Variants of a minibinder against a retroviral aspartyl protease

The target was a retroviral aspartyl protease from the TACK group: MGVFRVKAKVWNPRDRDKAVVVELLVDTGATYTVLPTSLLKSLNVEPIRMVKLRLADNRVIERPLGEVGIEIIDRYVSATPVVFGEEGVYLLGAVTMGSLLLSLCPYSLAFSSIAL

The starting minibinder was: DEKRRLRMFNRAVKKLRRIAKKLMKKSPDEANELLEKIQFNENKYQTGEFQFRKDLLYLNILMMVFGALLKQ

A model of the two together, with the target as the first chain:
């Protein structure tokens, strides 16, 4: 079983015009999506609170948690929790995955917004 | 229960194998990649190492990504 990576468009929920495309490692063992702190700061994403994370080597660290918009293929979530991570760490976490699987296709949402 | 979990697993694998079959004609490298991931997860299930929530979520993400390749 190899590494599985997906391209994602990521933005600040308060400024969609400032979006970047990144490649994320699909990691169902991570609760939250993780992006480099420098990237999140460049998008002006602000932390909401601190969270404790248990790493694979059993270390426990604390990191700020914020929110980003994210789009993968034809699905998006306007705001999903994101951890301010180390440089070079790009992980797609379980919370974001679940939200993407429940989201409607943007084109499908436009049509179904009329149907009740 | 284990019977419901097995049905959900089998349904997911069946859907993924249909995607791989359709992909083989237009994107054989991607189809083979998907088949390898399917086999890995079938082995994981057989050995009792399949973590239902995590690994079923992973299978659903594979469906989303590889299924989208069929539409291109």
């Amino acid at each position: 079983m190899g590494v599985f990576r997906v391209k994602a468009k990521v933005w600040n929920p308060r400024d969609r015009d400032k979006a970047v495309v990144v490649e994320l490692l699909v990691d169902t063992g991570a609760t939250y999506t993780v992006l480099p702190t420098s990237l999140l700061k460049s998008l002006n994403v602000e932390p909401i609170r601190m969270v404790k994370l248990r790493l694979a080597d059993n270390r426990v660290i604390e990191r700020p948690l914020g929110e980003v918009g994210i789009e993968i293929i034809d699905r998006y979530v306007s705001a999903t929790p994101v951890v301010f991570g180390e440089e070079g760490v790009y992980l797609l976490g379980a919370v974001t995955m679940g939200s993407l699987l429940l989201s409607l296709c943007p084109y499908s949402l436009a049509f179904s917004s009329i149907a009740l | 229960d284990e019977k419901r979990r097995l049905r959900m697993f089998n349904r997911a694998v069946k859907k993924l194998r249909r995607i791989a079959k359709k992909l083989m004609k237009k994107s054989p490298d991607e189809a083979n990649e998907l088949l390898e991931k399917i086999q890995f997860n079938e082995n994981k299930y057989q050995t009792g190492e399949f973590q239902f929530r995590k690994d079923l979520l992973y299978l659903n993400i594979l469906m989303m990504v590889f299924g989208a390749l069929l539409k291109q």

All structures and outcomes here come from computational prediction and assessment of the interface, not from measurement.

The first variant, I61F in the binder's third helix, was expected to enhance affinity greatly. Isoleucine had rested against target V26, M97 and L101. Phenylalanine kept V26 and M97 and traded L101 for F4 and L92, suggesting that the larger ring filled this hydrophobic patch more completely. This became the running best.

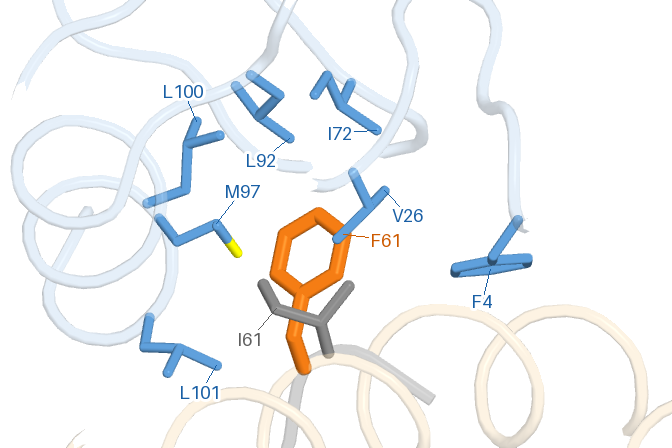
Binder swap I61F, with the old side chain gray, the new one orange, and target residues including F4, V26, L92 and M97 blue. Here and below, any dashes link polar atoms that lie close in one sampled model; the text goes by what most predictions agree on, which may be fewer bonds.

Next door, L62M weakened the modelled interaction and was dropped. Both side chains lay against target F4, and binder F61 and V65 even gained hydrophobic neighbors, so the contacts did not explain the loss.

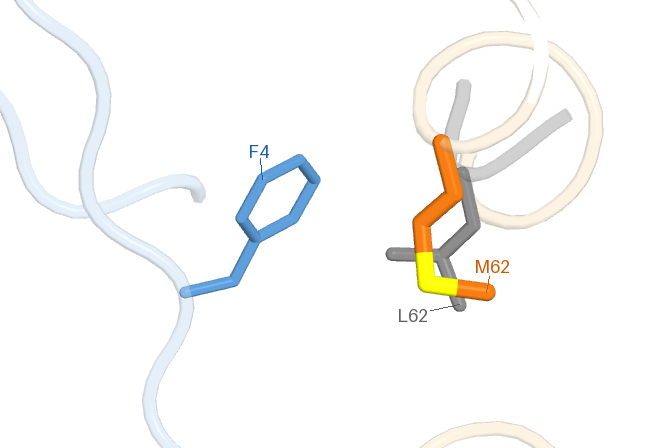
Binder swap L62M beside target F4.

K54S/Y58M, also in the third helix, left predicted affinity about the same. Lysine had only grazed target T28 and G29, while serine sat against T28 with a backbone hydrogen bond. Methionine kept the tyrosine's contacts with target V26 and T28 but lost F4. A gain may have offset a loss, or neither mattered much. The running best stood.

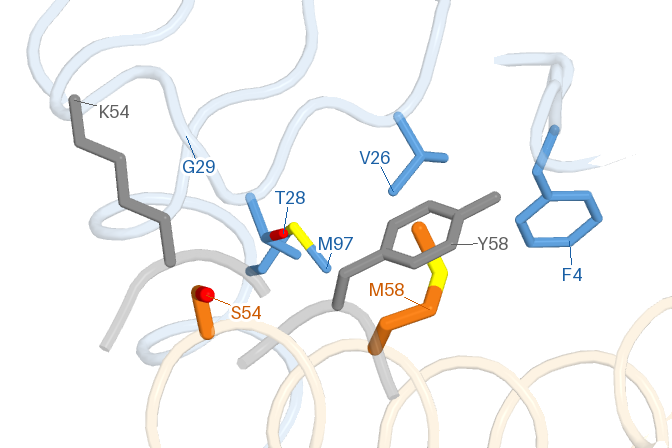
Binder swaps K54S/Y58M near target F4, V26, T28 and G29.

The calculation was essentially indifferent to K14R/E49R, which was not kept. These binder positions, in the first helix and a loop respectively, had no persistent contact with the target before or after, which probably explains why even a charge reversal at 49 was tolerated.

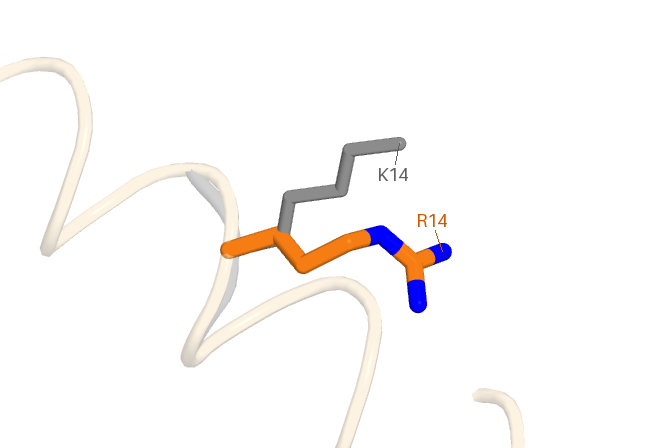
Binder swap K14R, with the old binder overlaid on the new pose and no target residue near enough to draw.

F61L was strongly disfavored by the calculation. Leucine still met target F4, V26 and M97 but no longer reached L92, and binder L57 lost its hold on target T28 and M97. Like the original isoleucine, leucine seemed too small for this site, so F61 stayed.

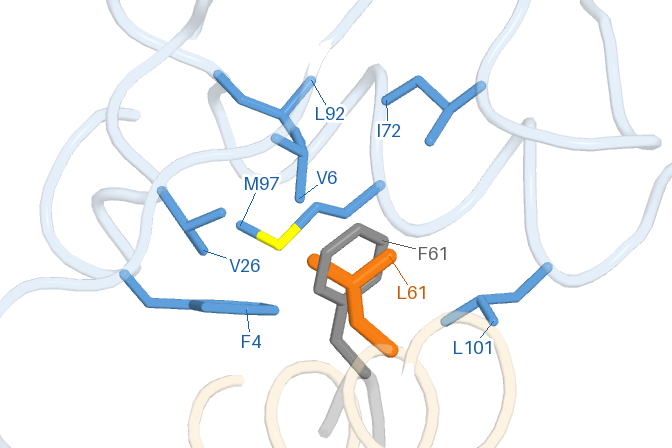
Binder swap F61L among target residues including F4, V26, L92 and M97.

In the second helix, F40I made little difference to the modelled interaction and was set aside. The ring had leaned on target M1, whereas isoleucine just brushed G2, and binder K54 gained a backbone hydrogen bond to target T28. An aromatic contact with the target's N-terminus appeared dispensable.

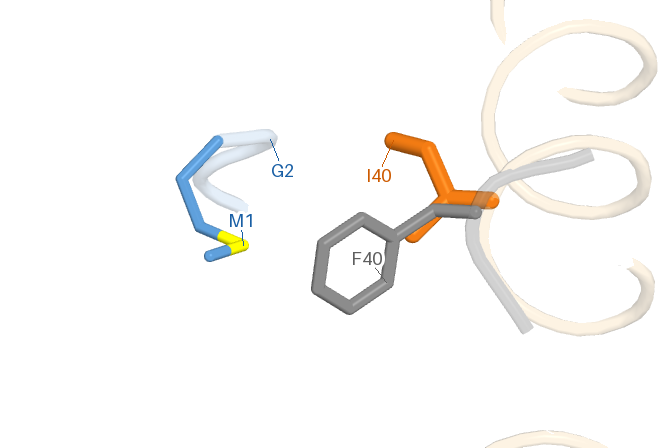
Binder swap F40I beside target M1 and G2.

L57D/F66H was expected to reduce affinity sharply, and neither swap was retained. Binder L57 had nestled against target T28, A94 and M97, but aspartate met only L101. Histidine made just glancing contact with target F4, where F66 had packed, and the contacts of binder F61 and M64 shifted too. Placing a carboxylate against a largely nonpolar surface was a plausible cost, though its share could not be separated from that of F66H.

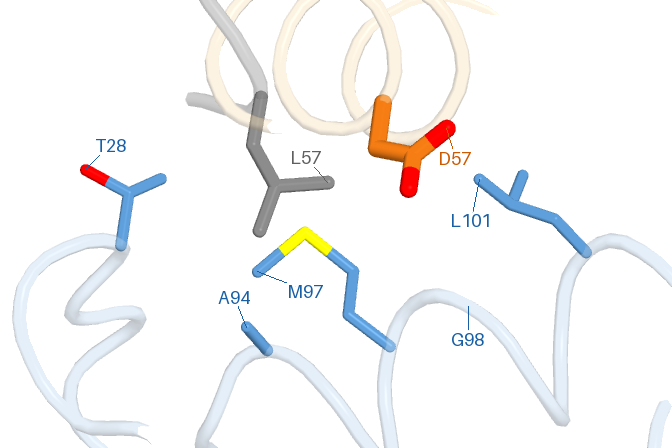
Binder swap L57D near target T28, A94, M97 and L101.

With K37V/N60M, the modelled interaction became much weaker. Binder K37 had hydrogen-bonded to the backbone of target V3 and lain against F4, while valine held no lasting contact. Methionine at 60 kept target L101 and added F111 and I114. Elsewhere, binder E33 gained contact with target F4 as binder F61 lost it. Disruption around F4 may have outweighed the new packing, but neither swap was tested alone. Both were dropped.

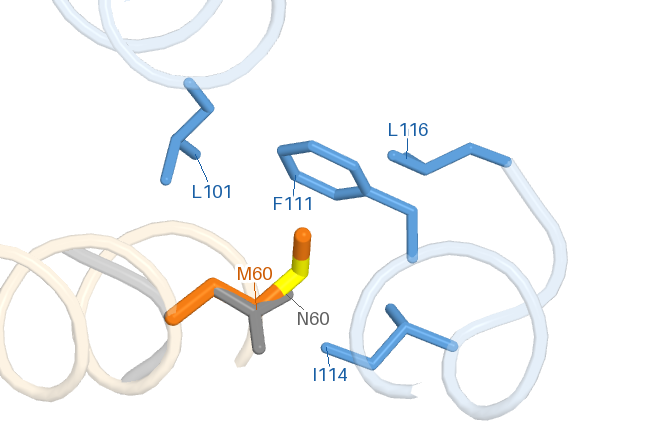
Binder swap N60M near target L101, F111 and I114, with the old binder overlaid on the new pose.

F40V brought no appreciable change in predicted affinity. Valine touched target M1 as phenylalanine had, again suggesting that the size of this hydrophobic side chain mattered little. The running best kept F40.

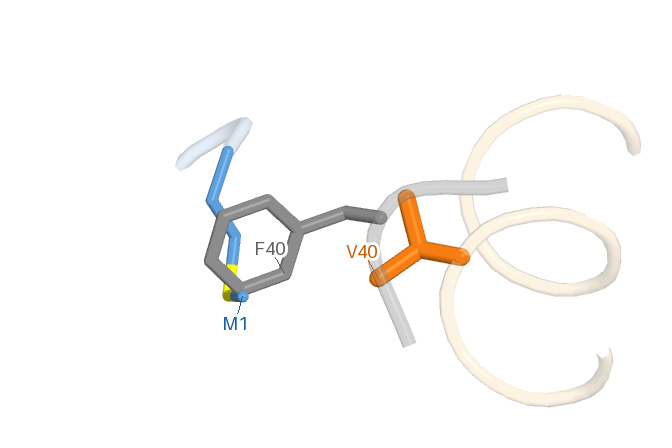
Binder swap F40V beside target M1.

The calculation favored K37L/Y58L. Leucine at 37 gave up the hydrogen bond to target V3 but settled against G2 and F4. Leucine at 58 lost target F4 and only skimmed V26 and T28. Meanwhile binder E33 reached target F4, binder F40 reached target G2, and binder K54 formed a backbone hydrogen bond to target T28. Nonpolar packing along the target's N-terminal stretch may have helped, although neither swap could be credited alone. Both joined I61F in the running best.

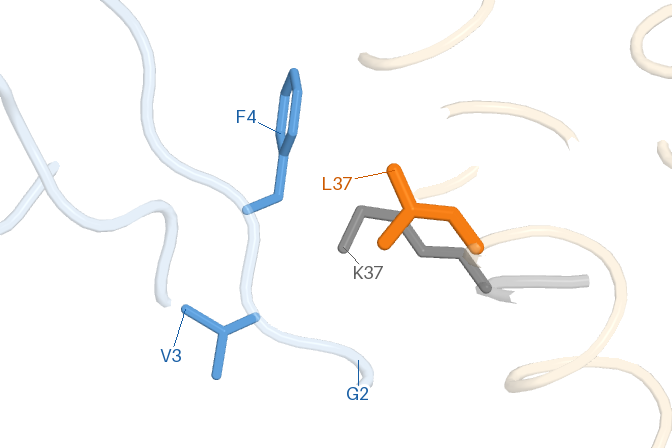
Binder swap K37L beside target G2, V3 and F4.

On that background, E33Y/L57I made the modelled interaction far weaker and was discarded. Tyrosine stayed against target F4 and added hydrogen bonds to the backbone of V3 and F4. Isoleucine, however, kept only target M97, losing T28 and A94, and binder K54 lost its hydrogen bond to target T28. Branching close to the backbone may have suited position 57 poorly, but the tyrosine could also have contributed.

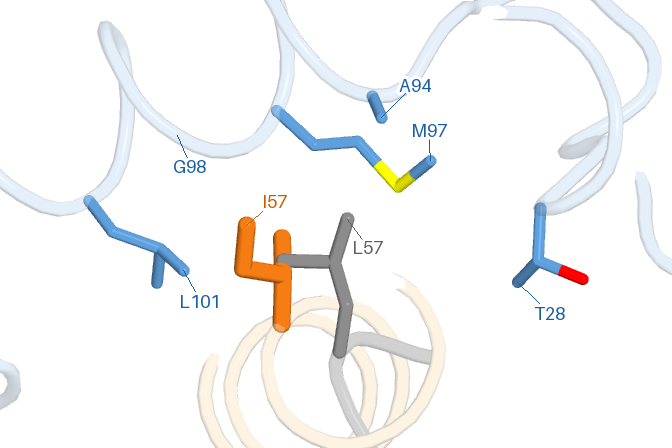
Binder swap L57I near target T28, A94 and M97.

E33M alone was expected to reduce affinity substantially, so glutamate stayed. Both side chains lay against target F4, and the only lost contact was between binder F40 and target G2. That hardly explained so large an effect, given the earlier tolerance at position 40.

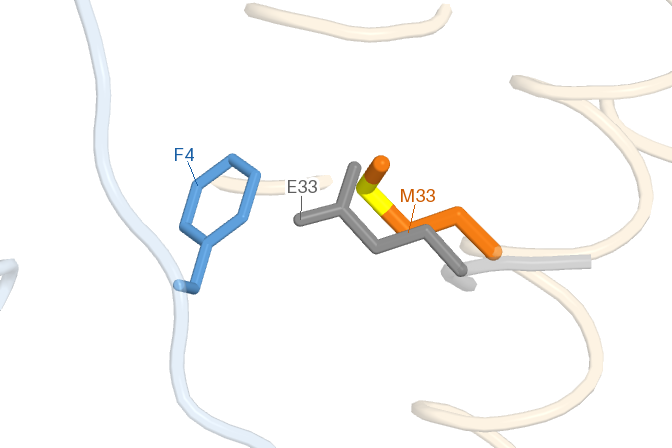
Binder swap E33M beside target F4.

L57Y was heavily disfavored by the calculation. Tyrosine hydrogen-bonded to the backbone of target A94 and G98 and lay against A94, M97 and L101, but it left T28. Binder K54 also lost its hydrogen bond to target T28 and its contact with G29. The bulky ring may have eased the helix away from that target loop, at a cost the new hydrogen bonds did not repay. L57 was retained.

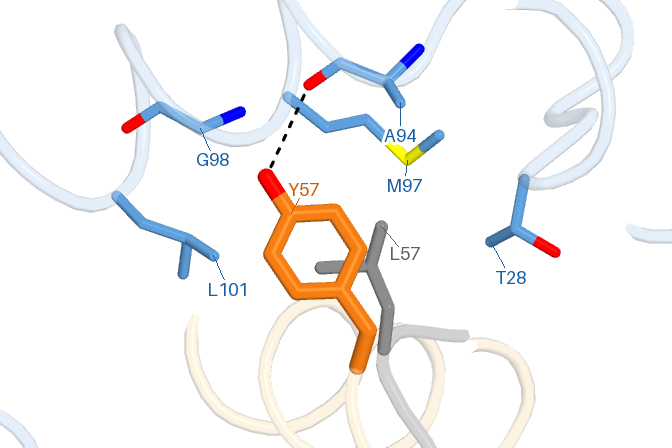
Binder swap L57Y among target T28, A94, M97, G98 and L101.

For F61L/L62H, predicted affinity fell steeply, and the running best stood. Binder F61 had touched target F4, V26, L92, M97 and L100, and binder L62 had touched target F4. The variant could not be placed reliably on the target, so its contacts were unknown. The result agreed with that for F61L alone and left the histidine's role open.

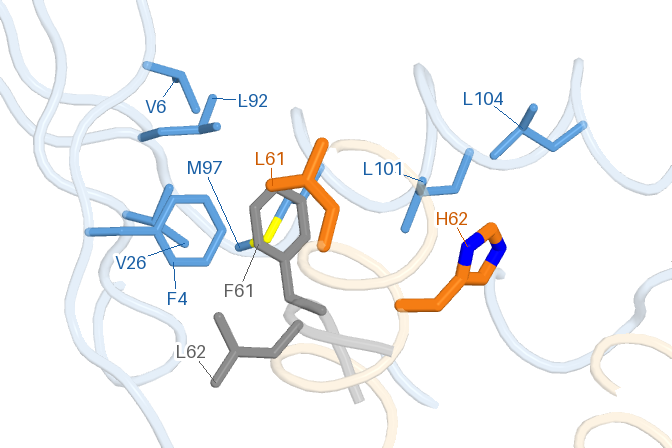
Binder swaps F61L/L62H with target residues including F4, V26, L92 and M97.

Near the end of the third helix, L69I strengthened the modelled interaction and entered the running best. Both isomers rested on target I73. Isoleucine's shape may have fitted that loop residue better, but the contacts showed no difference to account for the gain.

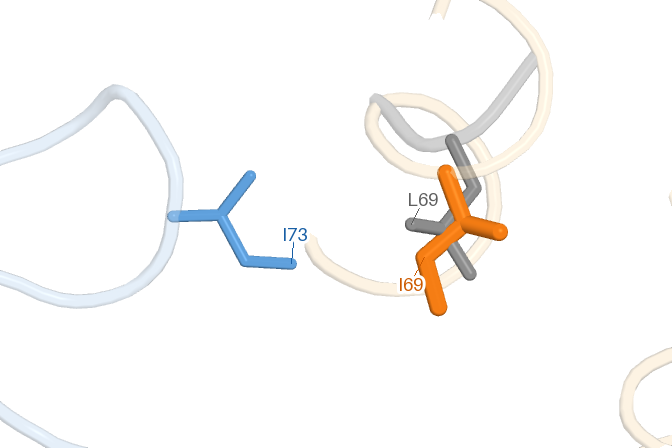
Binder swap L69I beside target I73.

At the same position, I69F was expected to reduce affinity and was not kept. The ring found no stable partner, giving up target I73, while binder K54 and M64 lost target G29 and L100, respectively. This site seemed to suit a compact aliphatic side chain better than an aromatic one.

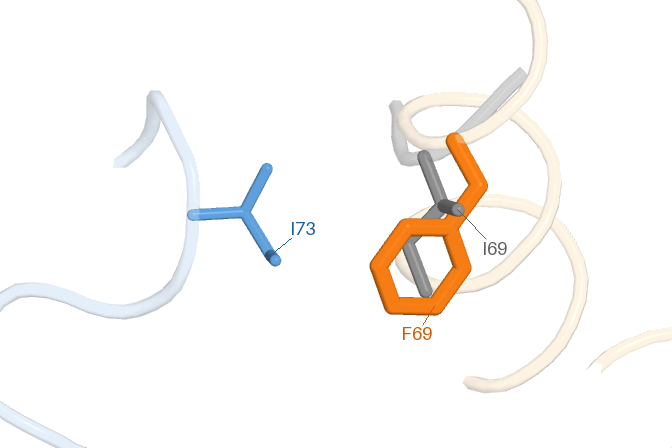
Binder swap I69F with target I73.

The best design overall carried K37L/Y58L/I61F/L69I and was predicted, with a confidently modelled interface, to bind much more strongly than the start: DEKRRLRMFNRAVKKLRRIAKKLMKKSPDEANELLELIQFNENKYQTGEFQFRKDLLLLNFLMMVFGAILKQ

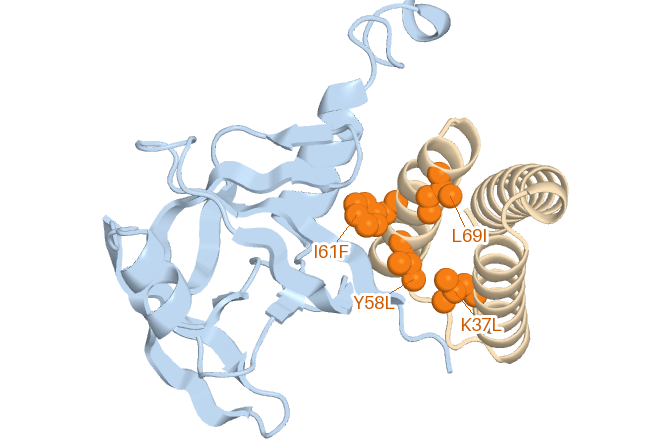
The final complex, with the target pale blue, the binder pale orange, and the side chains changed by K37L/Y58L/I61F/L69I as orange spheres.

Against this target, the predictions favored a mostly hydrophobic face on the binder's third helix. Its clearest preferences were phenylalanine at 61, spanning target F4, V26, L92 and M97, and leucine at 57, bridging target T28, A94 and M97. Isoleucine did best at 69, against target I73. Binder E33, L37, L62, V65 and F66 surrounded target F4, with leucine at 37 favored together with leucine at 58. Binder position 40 accepted smaller hydrophobic residues, and positions 14 and 49 tolerated arginine.

The calculation argued against smaller aliphatic residues at binder position 61, methionine at 33 or 62, phenylalanine at 69, and the pair K37V/N60M. Every variant that replaced L57 was strongly disfavored, although only tyrosine was tested alone. Extra hydrogen bonds or contacts did not raise predicted affinity when they came at the expense of the packing made by binder L57 or F61.